# Reshaping a nanobody against Cupin

The target is Cupin: MRRASLDFEGFFDVRQTTDDAQAAQMTLSPGQSTGGPDNLHADSDQWLYVTSGSGRATVDGEDVRFAAGDLLVIEAGETHEIENDGDEPLETLNLYVPPIY

The starting nanobody, numbered sequentially rather than by an antibody scheme: QVQLVESGGALVQPGGSLRLSCAASGFTFRIISVRWYRQAPGKEREWVAGIVWSSDYTSYEDSVEGRFTISRDDARNTVYLQMNSLKPEDTAVYYCAARAVDPSPVLYQYWGQGTQVTVSS

All structures and binding effects here, however plausible, are computed predictions rather than measurements.

## The CDR2 and CDR3 contacts

Problem: Binder Tyr57, in CDR2, rests against the target's Arg2, Thr17 and Thr18 and hydrogen-bonds to Asp19. What follows from mutating tyrosine 57 to tryptophan?

Solution: The mutation is predicted to be harmless but no gain, so the starting design remains the current lead. Tryptophan keeps the packing and loses the Asp19 bonds, for which its broader ring may compensate.

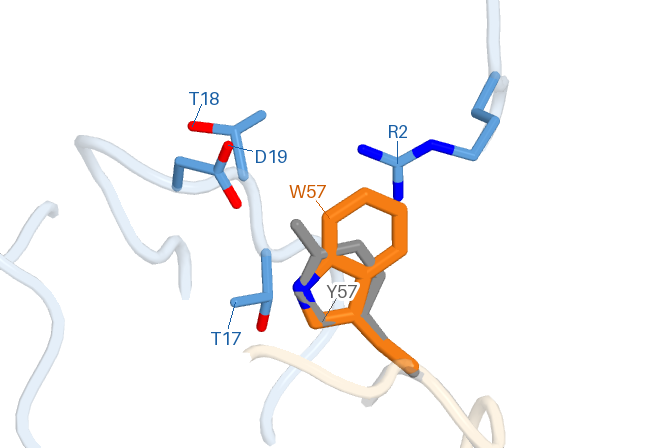
Tyrosine 57 to tryptophan, with the old side chain gray, the new one orange, and target Arg2, Thr17, Thr18 and Asp19 blue. Throughout, dashed lines are the polar contacts of just the one model drawn; the discussion ignores those that don't recur across predictions.

Problem: Binder Arg99, in CDR3, lies against target Tyr101. How does changing arginine 99 to tyrosine fare?

Solution: Predicted affinity is higher, and this design becomes the current lead. Tyr99 touches the same residue, although binder Arg35, Val101 and Pro105 each lose a contact. An aromatic ring probably suits the target's tyrosine better than a flexible, charged chain does.

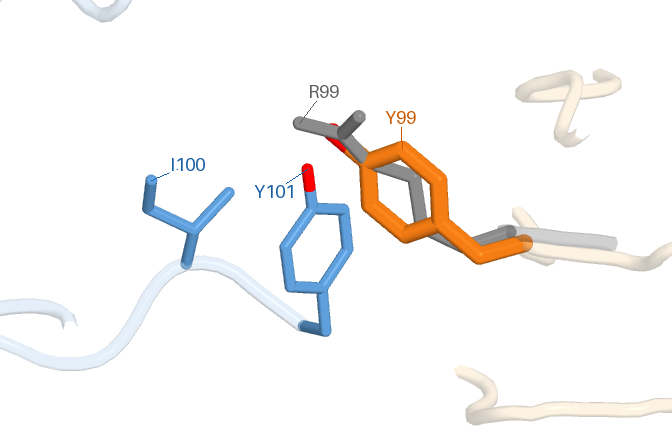
Arginine 99 to tyrosine, beside target Ile100 and Tyr101.

Problem: Binder Pro105, in CDR3, touches target Phe11. What is the effect of proline 105 to isoleucine?

Solution: It is predicted to be very damaging. Isoleucine reaches target Gln32 as well as Phe11, so lost contact is not the explanation. Proline's rigid ring may hold the loop in shape.

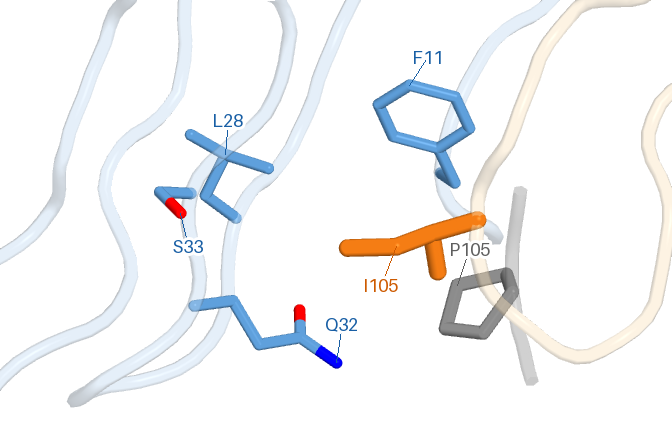
Proline 105 to isoleucine, near target Phe11, Leu28 and Gln32.

Problem: Binder Val101, also in CDR3, shares target Phe11 with Pro105. What if valine 101 to isoleucine accompanies proline 105 to isoleucine?

Solution: Predicted affinity is far lower than the current lead's. Both residues keep Phe11, while Ile101 adds target Phe12 and Ile105 adds target Gln32. The extra packing apparently cannot make up for replacing proline.

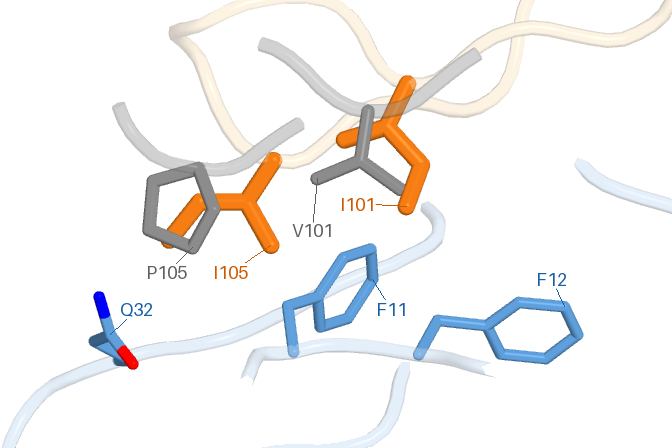
Valine 101 and proline 105 each to isoleucine, with target Phe11, Phe12 and Gln32.

Problem: With Tyr99 in place, binder Tyr57 still meets target Arg2, Thr17, Thr18 and Asp19. How does tyrosine 57 to tryptophan do in this setting?

Solution: It is again predicted to be tolerated, and the current lead stands. The packing survives without the Asp19 hydrogen bonds, suggesting that a large ring can do without them.

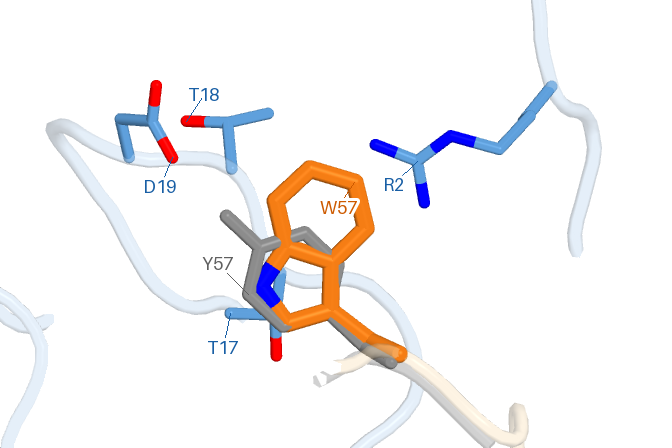
Tyrosine 57 to tryptophan, among target Arg2, Thr17, Thr18 and Asp19.

## Around the target's Phe12, Val14 and Tyr101

Problem: Binder Val52, in CDR2, sits against the target strand residues Val14 and Thr17. What does valine 52 to phenylalanine do?

Solution: It is predicted to destabilize the complex greatly. The ring keeps both contacts and reaches target Tyr101. Other contacts form elsewhere, but binder Tyr57 loses its bond to the target's Asp19 backbone. The added bulk may shift how the nanobody sits.

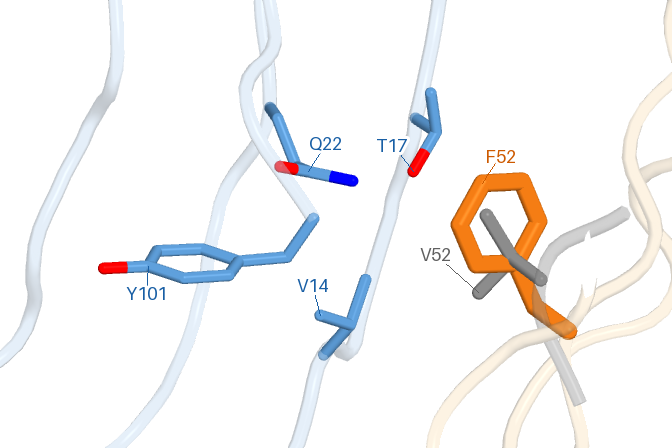
Valine 52 to phenylalanine, with target Val14, Thr17, Gln22 and Tyr101.

Problem: Binder Val101 contacts only target Phe11. What happens with valine 101 to isoleucine alone?

Solution: Predicted affinity is about the same, and valine stays. Isoleucine adds target Phe12 without evident benefit. This supports blaming the proline mutation for the earlier pair's result.

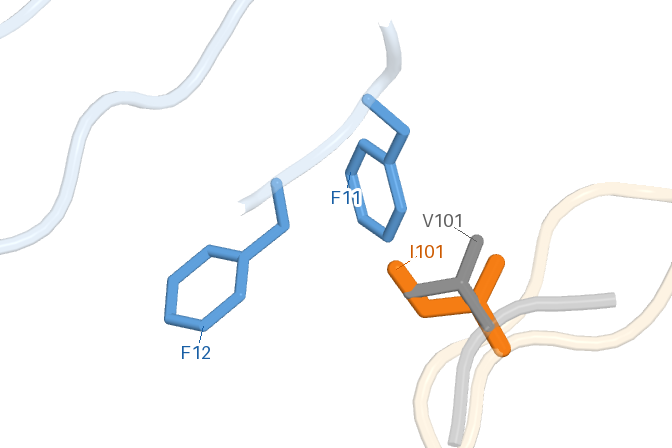
Valine 101 to isoleucine, beside target Phe11 and Phe12.

Problem: Binder Ser33, in CDR1, only grazes target Tyr101. How does serine 33 to valine fare?

Solution: The mutation is predicted to be very harmful. Valine makes fuller contact with Tyr101, as does binder Arg35, but binder Tyr57 loses its bond to the target's Asp19 backbone. The space may be too tight for a branched, nonpolar group.

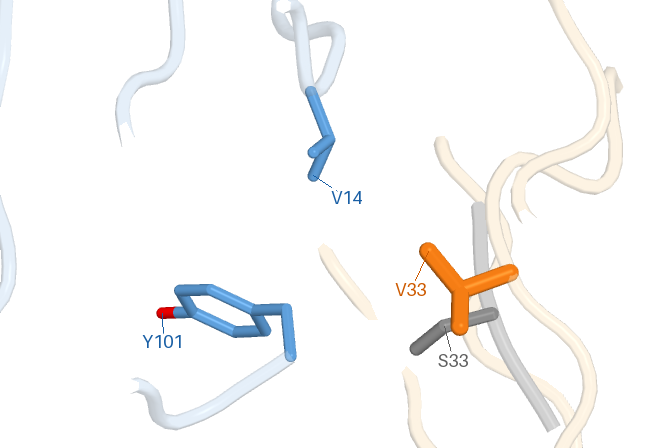
Serine 33 to valine, near target Val14 and Tyr101.

## Across the three binding loops

Problem: Binder Tyr57 contacts target Arg2 and Thr17 through Asp19, while binder Asp102, in CDR3, has no lasting target partner. What comes of tyrosine 57 to tryptophan plus aspartate 102 to threonine?

Solution: The pair is predicted to be advantageous, and both mutations enter the current lead. Trp57 lies on Thr17 and Thr18 and bonds to the Thr17 backbone, giving up Arg2 and Asp19. Thr102 makes no steady contact. Tryptophan alone was neutral, so Thr102 seems to matter, by itself or in combination, though the contacts do not show how.

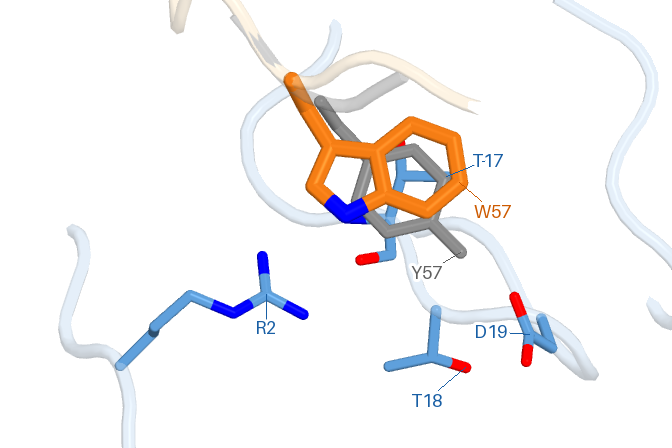
Tyrosine 57 to tryptophan, with target Arg2, Thr17, Thr18 and Asp19.

Problem: Binder Pro105 now touches both Phe11 and Gln32 of the target. What does proline 105 to isoleucine do here?

Solution: Predicted affinity is lower. Isoleucine keeps both contacts, and its backbone gains a hydrogen bond to target Thr34. Proline's hold on the loop is plausibly worth more than that bond.

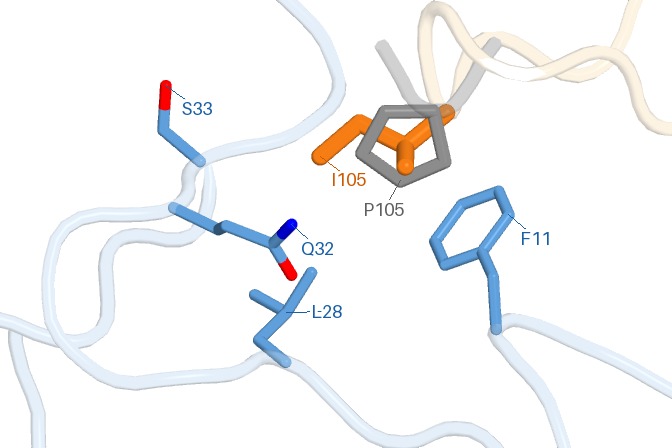
Proline 105 to isoleucine, beside target Phe11, Leu28 and Gln32.

Problem: Binder Arg30, in CDR1, bonds to the target's Phe12 backbone and forms a salt bridge with Asp13. Binder Pro105 rests on target Phe11 and Gln32. What about arginine 30 to leucine with proline 105 to glycine?

Solution: Together they are predicted to be severely damaging. Both new residues merely brush the old partners. Leucine cannot supply arginine's charge or side-chain hydrogen bonds, and glycine probably loosens the loop, but their shares of the loss cannot be separated.

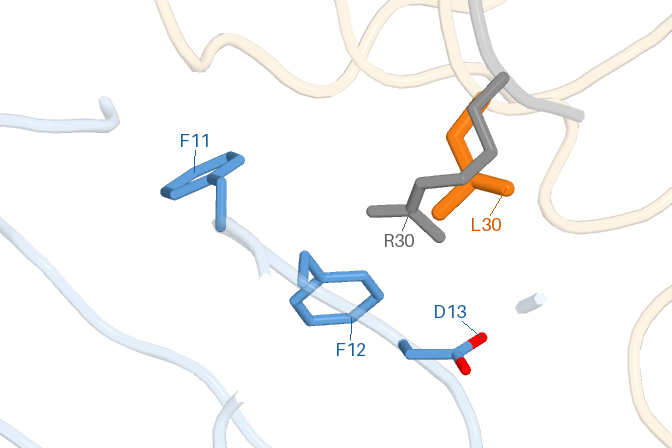
Arginine 30 to leucine, near target Phe11, Phe12 and Asp13.

Problem: Binder Trp57 engages target Thr17 and Thr18, and binder Val101 touches target Phe11. What results from tryptophan 57 to histidine with valine 101 to tyrosine?

Solution: The combination is predicted to be tolerated, leaving the current lead in place. His57 keeps only the packing on Thr17, while the binder's new tyrosine spans target Phe11 and Phe12. Binder Arg30 loses both its polar links, but binder Ser54 gains target Asp13 and binder Leu107 gains Phe11. Gains and losses may cancel.

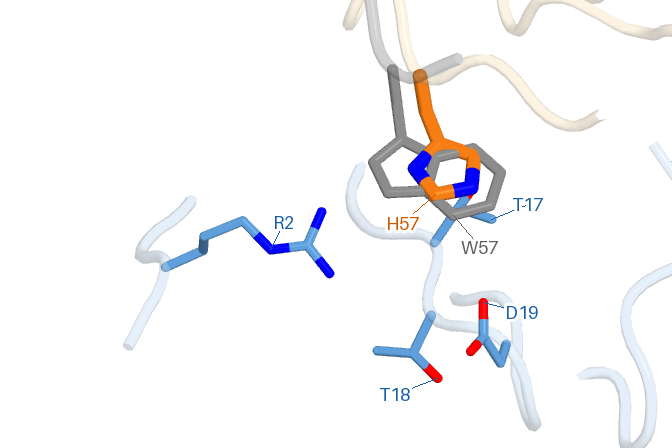
Tryptophan 57 to histidine, with target Arg2, Thr17, Thr18 and Asp19.

Problem: Binder Ser33 still makes only glancing contact with target Tyr101. What is the effect of serine 33 to leucine?

Solution: Predicted affinity is much lower. Leucine presses against Tyr101 and new contacts form at target Asp13, but binder Arg35 and Ser54 lose their bonds to the target backbone, and binder Trp57 leaves target Thr18. As with valine, crowding is a likely cause.

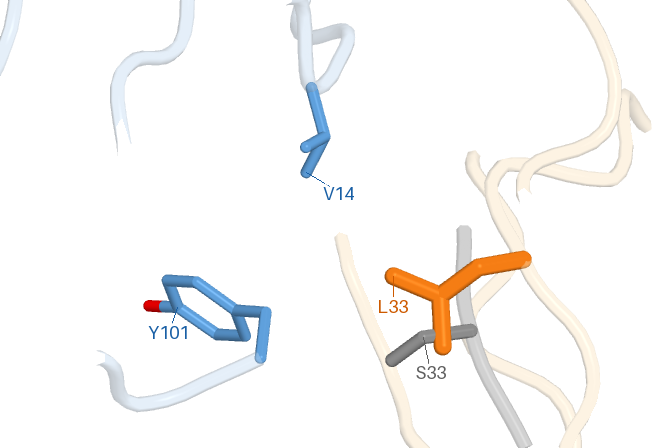
Serine 33 to leucine, beside target Val14 and Tyr101.

## The target's Phe12–Thr17 strand and C-terminal tail

Problem: Binder Ser55, in CDR2, has no persistent contact with the target. How does serine 55 to leucine fare?

Solution: It is predicted to stabilize the complex, and this design becomes the current lead. Leu55 lies against target Arg15 and Gln16, probably covering the hydrocarbon parts of these polar side chains. Binder Ser33 also settles against target Tyr101, and binder Ser54 bonds to target Asp13.

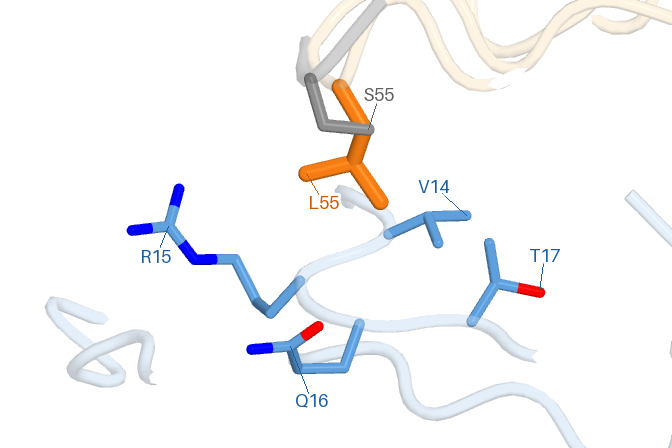
Serine 55 to leucine, along target Val14, Arg15, Gln16 and Thr17.

Problem: Binder Arg30 and Ser54 both engage target Asp13, and they bond to the target backbone at Phe12 and Val14, respectively. What follows from arginine 30 to glycine with serine 54 to alanine?

Solution: The pair is predicted to be harmful. Gly30 loses steady contact, Ala54 scarcely reaches Asp13 and Val14, and packing shifts elsewhere. Losing the polar links to the strand is the likely cost, though neither mutation is tested alone.

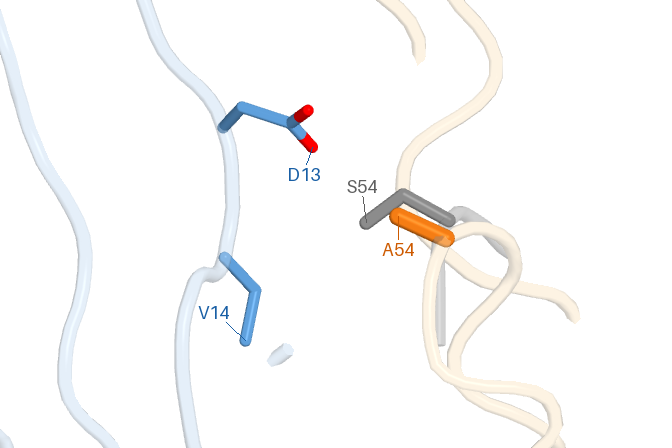
Serine 54 to alanine, near target Asp13 and Val14.

Problem: Binder Tyr99 lies against target Ile100 and Tyr101. What does tyrosine 99 to leucine do?

Solution: It is predicted to destabilize the complex strongly. Leucine keeps only Tyr101, and the losses elsewhere include binder Arg35's bond to the Ile100 backbone. Since tyrosine outdoes both arginine and leucine, this site seems to favor a broad ring over charge or hydrophobicity alone.

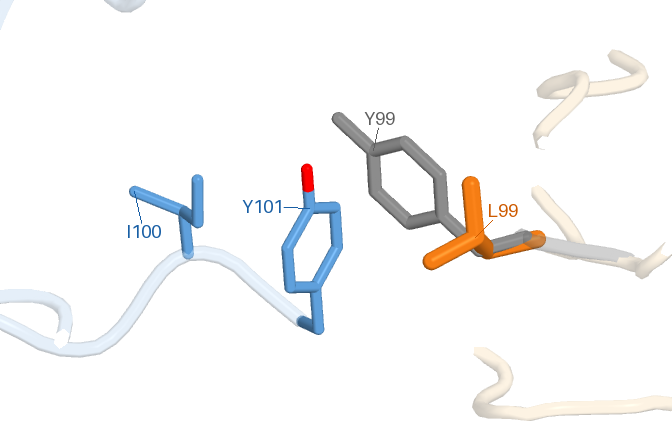
Tyrosine 99 to leucine, beside target Ile100 and Tyr101.

## The whole interface

The best design carries serine 55 to leucine, tyrosine 57 to tryptophan, arginine 99 to tyrosine and aspartate 102 to threonine. Its predicted affinity is far higher than the starting nanobody's, and its interface is modelled with confidence.

Its sequence is: QVQLVESGGALVQPGGSLRLSCAASGFTFRIISVRWYRQAPGKEREWVAGIVWSLDWTSYEDSVEGRFTISRDDARNTVYLQMNSLKPEDTAVYYCAAYAVTPSPVLYQYWGQGTQVTVSS

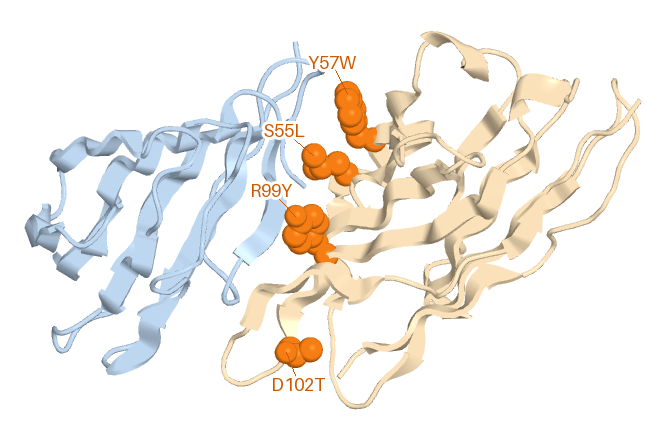
The final complex, with the target pale blue, the binder pale orange and the side chains that differ from the start as orange spheres.

Along the target's Phe12–Thr17 strand, the predictions favor polar anchors beside close packing. Binder Arg30 and Ser54 bond to Asp13 and the strand backbone, Leu55 covers Arg15 and Gln16, and an aromatic ring at binder position 57 lies on Thr17. Tryptophan there is favored only in the design that also carries Thr102.

At the target's Ile100 and Tyr101, the predictions favor tyrosine at binder position 99, with binder Arg35 bonding to the backbone. The target's Phe11 and Phe12 are met by the nonpolar binder residues Ile32, Val101, Pro105 and Leu107, with some latitude at 101.

On the binder, the predictions argue against enlarging Ser33 or Val52, replacing Pro105, giving up the ring at 99, or stripping both polar anchors. Added contacts at positions 33, 52 and 105 all come with lower predicted affinity, so extra bulk seems best placed where there is room, as at 55.